Interviewer: The starting design is a nanobody against the ribonuclease P protein component from Actinomycetes.

Nanobody: EVQLVESGGGLVQAGGSLRLSCAASGFTIIDWNTYWYRQAPGKEREWVAAILIIFGPKYADSVKGRFTISRDNSKNTVYLQMNSLKPEDTAVYYCNVIRTKGIKKLYSYWGQGTQVTVSS

Target: MLDHGQRIHRSADFGAAIRRGRRVSRGGLVMHVQERIGRSEPTRCGFVVSKSVGGSVVRHRVTRQLRHLCHDHYASFAPGSIVVVRALPSAATHSFSQLSANFESILEKFRNGRPRGN

Structure prediction before any mutation:
Amino acid sequence: MLDHGQRIHRSADFGAAIRRGRRVSRGGLVMHVQERIGRSEPTRCGFVVSKSVGGSVVRHRVTRQLRHLCHDHYASFAPGSIVVVRALPSAATHSFSQLSANFESILEKFRNGRPRGN
Amino acid sequence: EVQLVESGGGLVQAGGSLRLSCAASGFTIIDWNTYWYRQAPGKEREWVAAILIIFGPKYADSVKGRFTISRDNSKNTVYLQMNSLKPEDTAVYYCNVIRTKGIKKLYSYWGQGTQVTVSS
């Protein structure tokens, strides 16, 4: 569970991560990550689950599942990072284990896209 | 029990090169964000370079193009290759590793530092 300081509360923070962050997608998820160096504050996560994903019940379920996944992988992000996870319509029909696998695949793609360095 | 041991510092002429090592024991370094900082006498500690868990190397503007951070997972060690050294690079260089666990736990460990002196 993310605490209050780990949630993105302002649209400017969302916009900054989307415009300046790195972007990777897989399996109905799109993730934007903006790293900030030398920070000691917690990573903050935000979620974009639009009406195209489904009705209110579906959108709330998907958001809760993605929030849980961000918490489970919190250590993968540098302190002070801003992470935005967007659900595409196909995410509505995915089980939690499918969402988890796609989330992990996105993180692996971020690692594989790194500049050379050992 | 976590230990970080920096090594590779020394005296070098301007334009020369050094490679610093940050060897980890008690944990697996690939699972942590690793940072190099430096502190010159009478100045505040400043960030130099980082190699992050899911992102590759980052550099301060003052060292970009001259310094390269890398990781050798088989030796559980992070390196800082310093080329084209200048007298203003003179400082004690520190290795710092950071990891979060759960919502509220942040783990941060520092090495003891290694002196780099660049003579003109």
């Amino acid at each position: 569970m993310l605490d209050h300081g780990q949630r993105i509360h302002r649209s400017a923070d969302f916009g900054a991560a989307i415009r300046r962050g790195r972007r990777v997608s897989r399996g109905g998820l799109v993730m934007h990550v903006q790293e900030r160096i030398g920070r000691s504050e917690p990573t903050r996560c935000g979620f974009v689950v639009s009406k195209s994903v489904g009705g209110s019940v579906v959108r709330h379920r998907v958001t809760r599942q993605l929030r849980h996944l961000c918490h489970d992988h919190y250590a993968s992000f540098a302190p002070g990072s801003i992470v935005v996870v967007r659900a595409l319509p196909s995410a509505a029909t995915h089980s939690f284990s499918q969402l988890s696998a796609n989330f992990e695949s996105i993180l692996e793609k971020f690692r594989n896209g790194r500049p050379r360095g050992n | 029990e976590v230990q970080l041991v920096e090594s590779g510092g020394g005296l070098v002429q301007a334009g020369g090169s050094l490679r610093l090592s940050c060897a980890a024991s008690g944990f697996t370094i690939i699972d942590w964000n690793t940072y190099w900082y430096r502190q010159a006498p009478g100045k505040e500690r400043e960030w130099v370079a980082a190699i992050l868990i899911i992102f590759g190397p980052k550099y301060a503007d003052s060292v970009k193009g001259r310094f390269t951070i890398s990781r050798d997972n088989s030796k559980n060690t992070v390196y800082l290759q310093m080329n084209s050294l200048k007298p203003e690079d003179t400082a004690v260089y520190y290795c710092n590793v950071i990891r979060t666990k759960g919502i509220k736990k942040l783990y941060s460990y520092w090495g003891q530092g290694t002196q780099v002196t660049v003579s003109s």

How does it sit?

Designer: It has no reliable placement on the target. All structures and binding outcomes here are computed, not measured. Numbering runs sequentially along each chain rather than following an antibody scheme.

Interviewer: What comes of Ile54Tyr and Phe55Lys in CDR2, with Arg99Trp and Leu106Trp in CDR3?

Designer: The set ranks lower, so the start remains the incumbent, our best design so far. Neither version docks convincingly, so contacts cannot explain the difference.

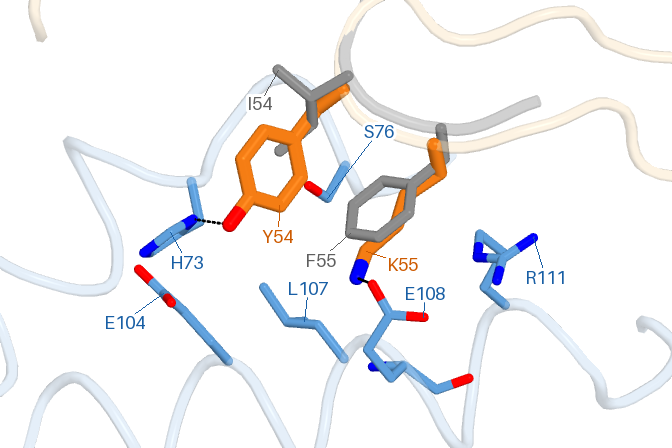
Ile54Tyr and Phe55Lys, with the old binder laid onto the new pose, old side chains gray, new ones orange, and target residues including Ser76, Leu107 and Arg111 blue. Dashes in these pictures mark polar contacts in a single prediction; the description keeps to bonds found in a majority of the models.

Interviewer: And Lys58Tyr in CDR2 with Gly102Ser in CDR3?

Designer: The pair is predicted to boost binding greatly and becomes the incumbent. A credible pose appears, with binder Tyr58 against target Glu35 and Ile37, and Ser102 grazing target Tyr74. The aromatic ring plausibly anchors the loop, though neither mutation is tested alone.

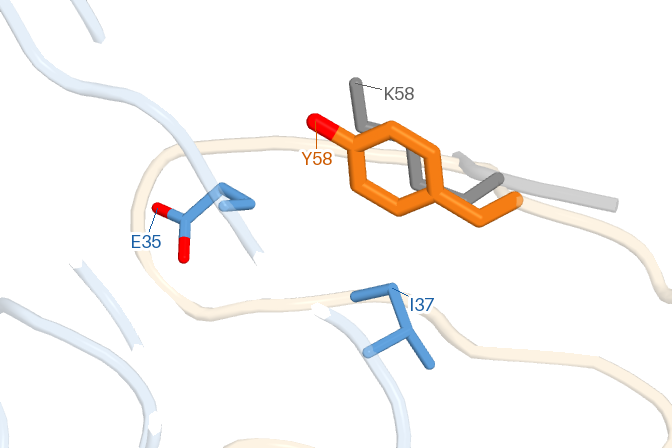
Lys58Tyr with target Glu35 and Ile37.

Interviewer: What about Phe55Asp in CDR2?

Designer: It is predicted to be tolerated, with no gain, so Phe55 stays. The ring lies against target Arg22, Val33, Glu35 and Phe110. Aspartate gives up Val33 and Phe110 and sits near the like-charged Glu35, but forms a salt bridge with Arg22, which may offset those costs.

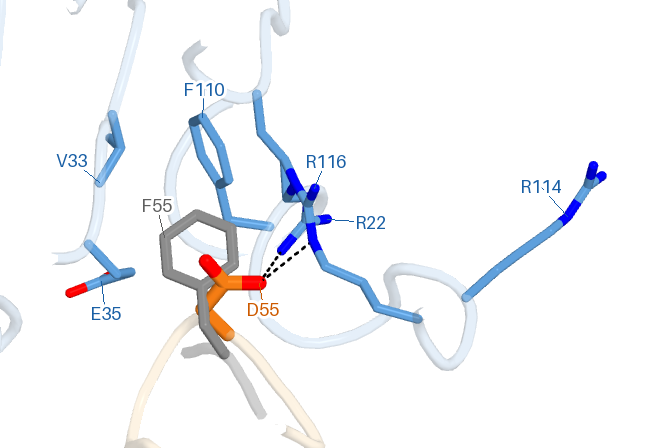
Phe55Asp with target Arg22, Val33, Glu35 and Phe110.

Interviewer: How does Ile103Pro in CDR3 fare?

Designer: It ranks higher and is kept. Isoleucine contacts target Asp3 and Gln6, whereas proline rests on target Pro42 and Tyr74. These less polar partners probably suit its ring, which may also stiffen the loop.

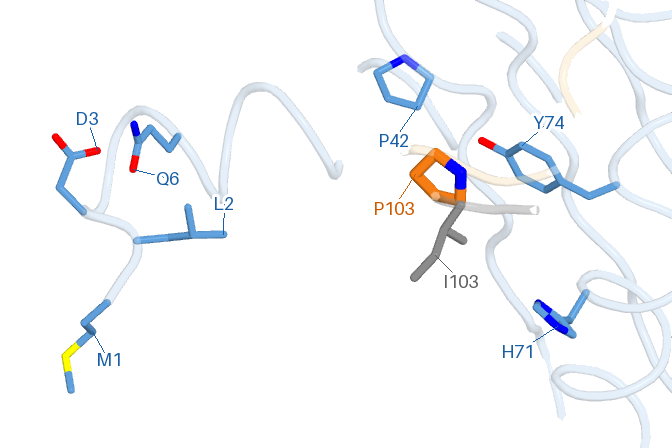
Ile103Pro with target Asp3, Gln6, Pro42 and Tyr74.

Interviewer: The next round pairs Gly56Tyr in CDR2 with Ser102Tyr in CDR3.

Designer: The rank hardly moves, and the incumbent stands. Replacing glancing contacts, Tyr56 leans on target Arg22 and Pro115, and Tyr102 on target His71 and Tyr74. However, binder Leu52 and Ile53 lose their backbone hydrogen bonds to target Arg114, perhaps cancelling the added packing.

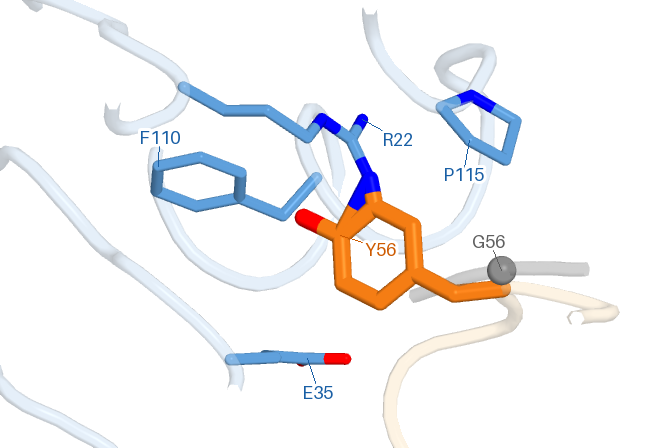
Gly56Tyr with target Arg22 and Pro115.

Interviewer: What does Ile53Leu do in CDR2?

Designer: It is computed to be unfavorable and is dropped. Isoleucine's backbone hydrogen-bonds to target Arg111 and Arg114, while leucine instead touches target Ser76. Binder Pro57 also loses its packing against target Pro115. That looks like a poor exchange.

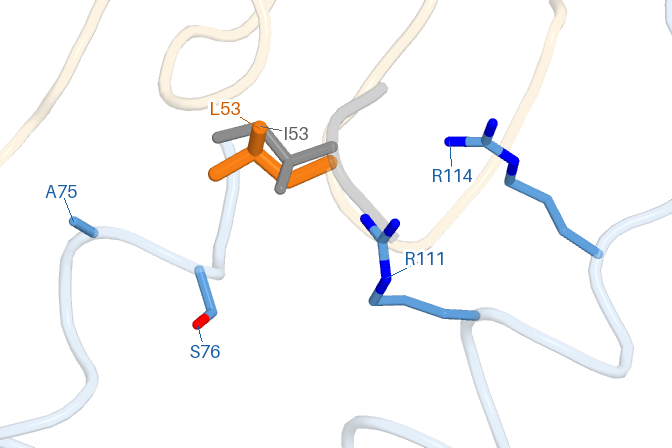
Ile53Leu with target Ser76, Arg111 and Arg114.

Interviewer: And the same swap next door, Ile54Leu?

Designer: That is expected to enhance affinity, and it joins the incumbent. Isoleucine meets only target Arg111, but leucine also reaches Ser76, Phe77, Leu107 and Phe110. Branching farther from the backbone seems to let it enter a hydrophobic pocket.

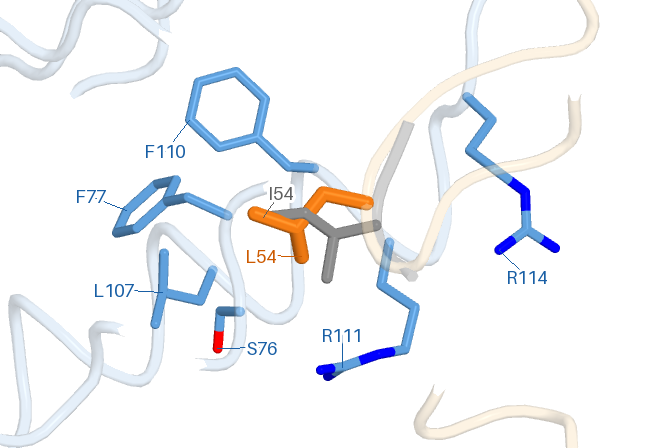
Ile54Leu with target Phe77, Leu107, Phe110 and Arg111.

Interviewer: What happens to Ile53Leu with binder Leu54 in place?

Designer: Again it ranks lower, so isoleucine stays. Both side chains now rest against target Ser76, leaving the drop unexplained by contacts.

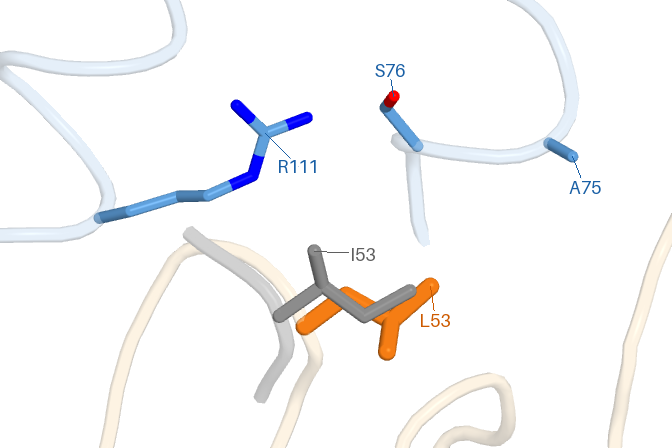
Ile53Leu with target Ala75, Ser76 and Arg111.

Interviewer: How about Tyr35Ile in CDR1, with Ala50Leu, Leu52Phe and Tyr59Phe in CDR2?

Designer: They are predicted to be severely damaging and are discarded. The pose becomes uncertain. In the incumbent, Ala50 and Leu52 sit against target Ile37, Tyr35 brushes it, and Tyr59 has no lasting target contact. Larger side chains may crowd Ile37, but no single mutation can be blamed.

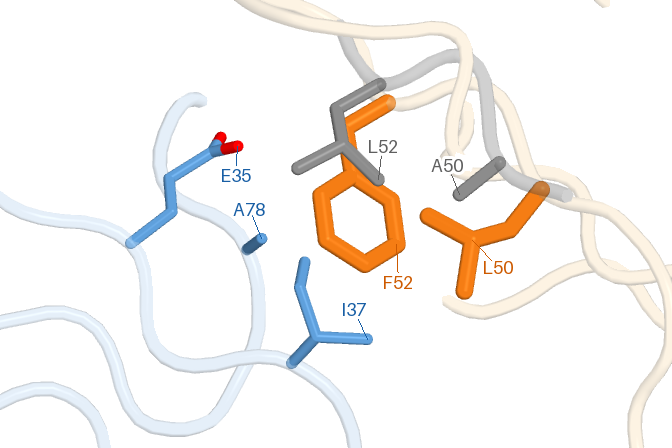
Leu52Phe and Ala50Leu with target Glu35, Ile37 and Ala78.

Interviewer: Next come Leu52Thr, Ile53Leu and Pro57Thr in CDR2, with Lys101Leu in CDR3.

Designer: Together they are computed to be favorable, and all carry forward. Thr52 gives up target Ile37 but keeps Glu35 and Ala78, and both it and binder Tyr58 now hydrogen-bond to that glutamate. Leu53 trades target Ser76 for a backbone hydrogen bond to Arg114, while binder Leu54 leaves target Ser76 and Arg111 and gains Val33. Binder positions 57 and 101 remain peripheral. Hydroxyls pairing with the carboxylate could explain the gain, though the credit belongs to the whole set.

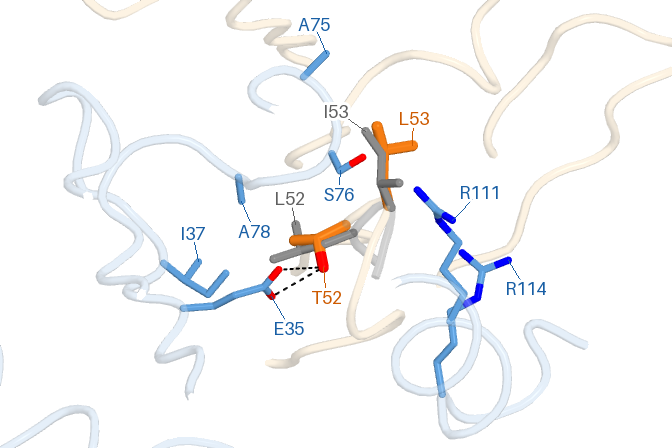
Leu52Thr and Ile53Leu with target Glu35, Ala78 and Arg114.

Interviewer: What of Leu106Tyr in CDR3?

Designer: It ranks about level and is not adopted. Leucine only skims target Ser40 and Pro79, and tyrosine finds no steady partner, so little seems to depend on this position.

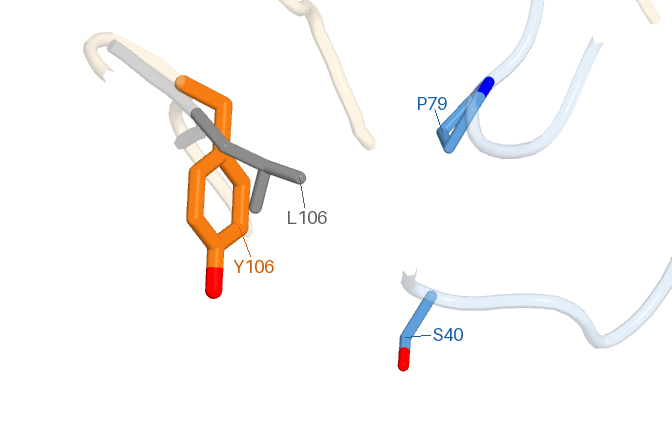
Leu106Tyr with target Ser40 and Pro79.

Interviewer: And Phe55Glu in CDR2, with Thr100Leu, Ser102Met and Pro103Met in CDR3?

Designer: This combination is predicted to diminish binding, so the incumbent holds. The pose shifts, and Glu55 leaves phenylalanine's patch for target Arg111. Leu100 keeps target Tyr74 but lacks threonine's backbone hydrogen bond with Ala75. Met102 meets target His71, while Met103 loses proline's contacts. A new salt bridge from binder Lys104 to target Asp3 apparently cannot compensate.

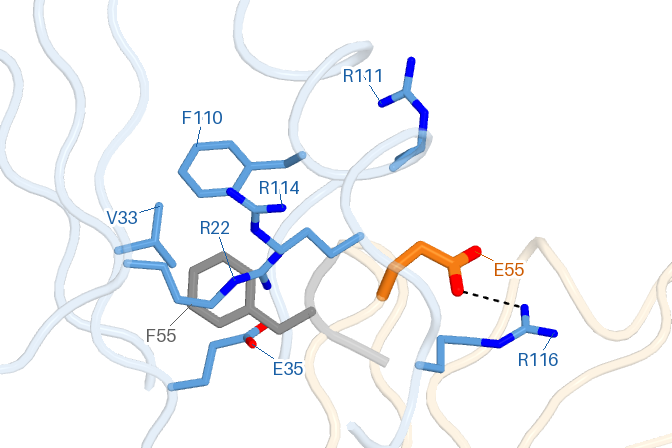
Phe55Glu with target Arg22, Glu35, Phe110 and Arg111.

Interviewer: What does Leu54Val do in CDR2?

Designer: It is expected to reduce affinity sharply, and leucine stays. Leucine spans target Val33, Phe77, Leu107 and Phe110, whereas valine reaches only Phe110. It is probably too short to fill the pocket.

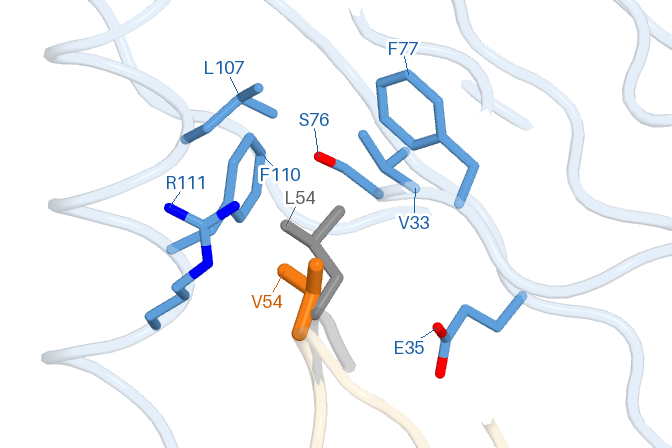
Leu54Val with target Val33, Phe77, Leu107 and Phe110.

Interviewer: How do Lys105Arg and Leu106Ile in CDR3 compare?

Designer: They are predicted to be tolerated, without improving on the incumbent, which stays. Neither lysine nor arginine engages the target steadily. Ile106 exchanges faint contacts with target Ser40 and Pro79 for packing against Pro42, to no evident benefit.

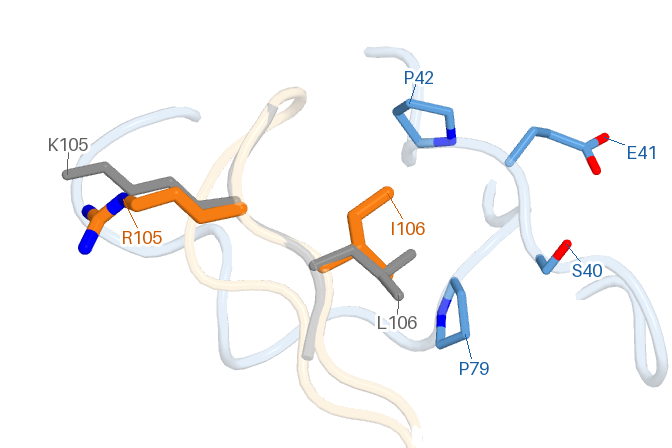
Leu106Ile and Lys105Arg with target Ser40, Pro42 and Pro79.

Interviewer: And Phe55Leu in CDR2?

Designer: Predicted binding is essentially unchanged, and phenylalanine is retained. Leucine covers the same target residues, Arg22, Val33, Glu35 and Phe110, suggesting that an aromatic ring is dispensable here.

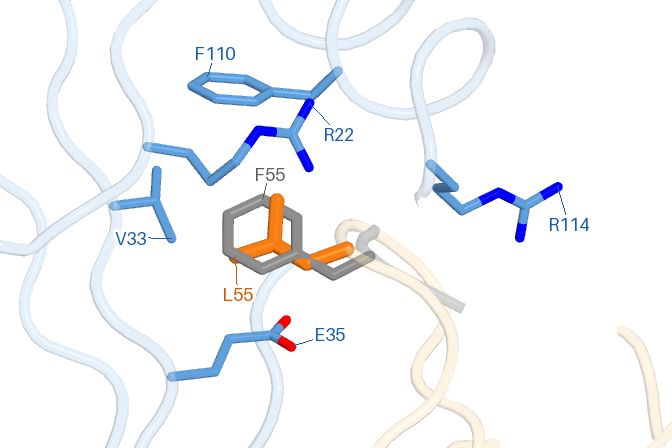
Phe55Leu with target Arg22, Val33, Glu35 and Phe110.

Interviewer: What about Leu54Phe beside it?

Designer: That ranks far lower and is rejected. The ring still finds target Val33, Phe77 and Phe110 and adds Ser76 and Arg111, but misses Leu107. Although its backbone hydrogen-bonds to target Arg22, binder Phe55 loses target Arg22, Val33 and Glu35. The extra bulk seems to fit poorly and dislodge its neighbor.

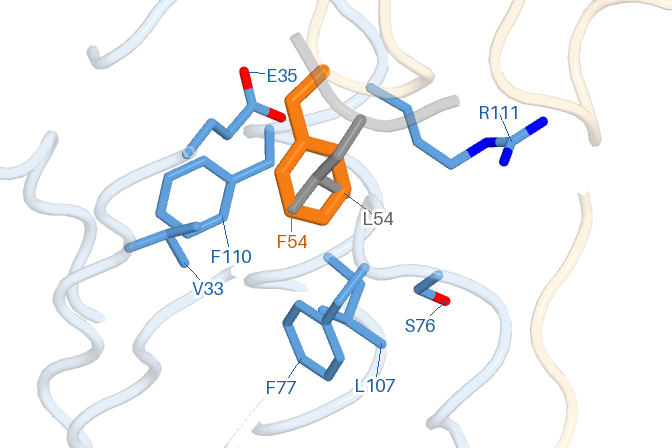
Leu54Phe with target Val33, Phe77, Leu107 and Phe110.

Interviewer: This round has Ala50Val and Gly56Glu in CDR2, with Ser102Tyr and Pro103Leu in CDR3.

Designer: They are computed to be strongly unfavorable, and none is kept. The incumbent holds Ala50 against target Ile37 and Pro103 against target Pro42 and Tyr74, with only light contact at the other two sites. The variant has no dependable pose, so the cause is unclear.

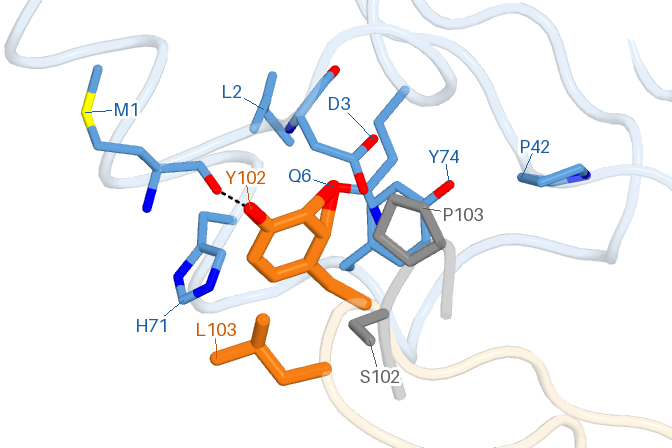
Ser102Tyr and Pro103Leu with target Pro42, His71 and Tyr74.

Interviewer: What if Pro103Leu comes with Ala50Arg?

Designer: The pair is predicted to diminish binding greatly, leaving the incumbent in place. Arg50 forms a salt bridge with target Glu35, but both this position and binder Tyr35 lose target Ile37. Leu103 keeps target Pro42 but not Tyr74. The lost packing probably outweighs the new charge pair.

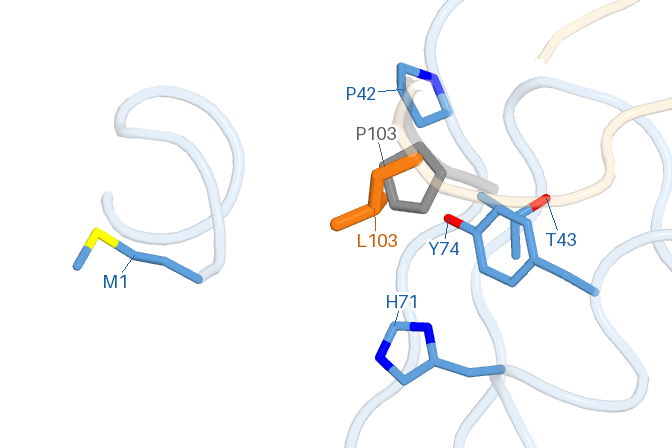
Pro103Leu with target Pro42 and Tyr74.

Interviewer: And Tyr35Lys in CDR1, Phe55Ser in CDR2, and Arg99His and Thr100Arg in CDR3?

Designer: This set ranks far lower and is set aside. Lys35 merely brushes target Ile37, where tyrosine packs. Ser55 leaves phenylalanine's patch for hydrogen bonds to the target backbone at Arg111 and Arg116. Arg100 bonds to target Ser40 but loses the backbone bond with Ala75, which binder position 99 only grazes either way. Binder Leu54 also loses target Leu107. The new polar contacts seem a poor substitute for nonpolar packing.

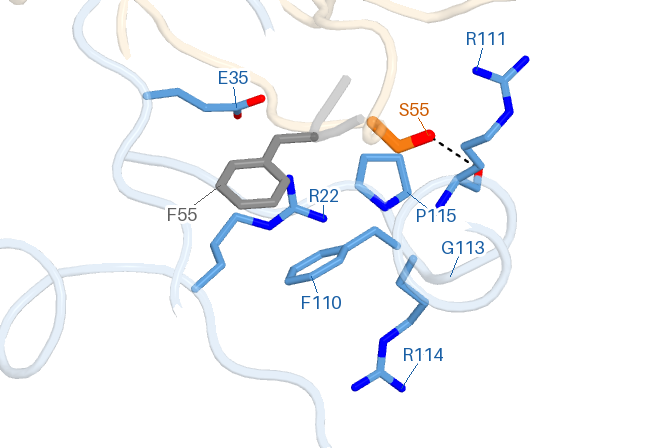
Phe55Ser with target Arg22, Glu35, Phe110 and Arg111.

Interviewer: Which design is best overall?

Designer: The one carrying Leu52Thr, Ile53Leu, Ile54Leu, Pro57Thr, Lys58Tyr, Lys101Leu, Gly102Ser and Ile103Pro. It ranks far higher than the start and has a confidently predicted interface.

Its sequence is: EVQLVESGGGLVQAGGSLRLSCAASGFTIIDWNTYWYRQAPGKEREWVAAITLLFGTYYADSVKGRFTISRDNSKNTVYLQMNSLKPEDTAVYYCNVIRTLSPKKLYSYWGQGTQVTVSS

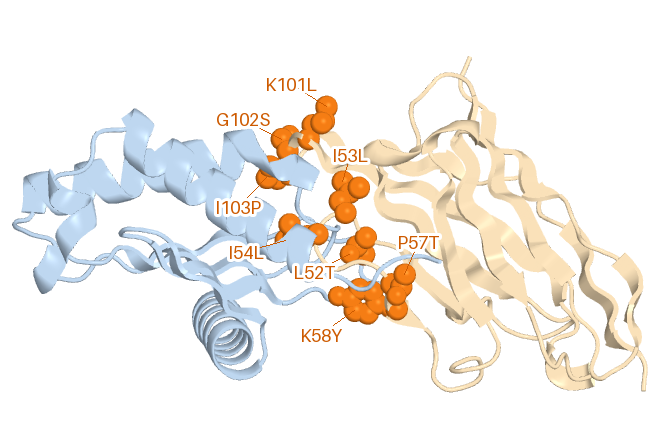
The whole final complex, with the target pale blue, the binder pale orange, and side chains that differ from the start as orange spheres.

Interviewer: So what does this target want from a binder?

Designer: The predictions favor an interface led by CDR2. The clearest preference is leucine at binder position 54, fitted among target Val33, Phe77, Leu107 and Phe110. Isoleucine ranks lower there, and valine and phenylalanine far lower. Position 55 is more forgiving, accepting phenylalanine, leucine or aspartate.

The favored design also offers target Glu35 hydrogen bonds from Thr52 and Tyr58, and surrounds target Ile37 with binder Tyr35, Tyr58, framework Trp47 and a small Ala50, although no single mutation isolates these roles. In CDR3, the predictions favor Pro103 against target Pro42 and Tyr74. Backbone hydrogen bonds link binder Thr100 to target Ala75, and binder Leu53 to target Arg114, though leucine there ranks higher only alongside other mutations.

The predictions offer little reward for the changes tried at binder positions 105 and 106. They argue against resizing Leu54 and, with less certainty because those mutations come in groups, against enlarging Ala50 or trading the packing around target Ile37 and Tyr74 for new charged contacts.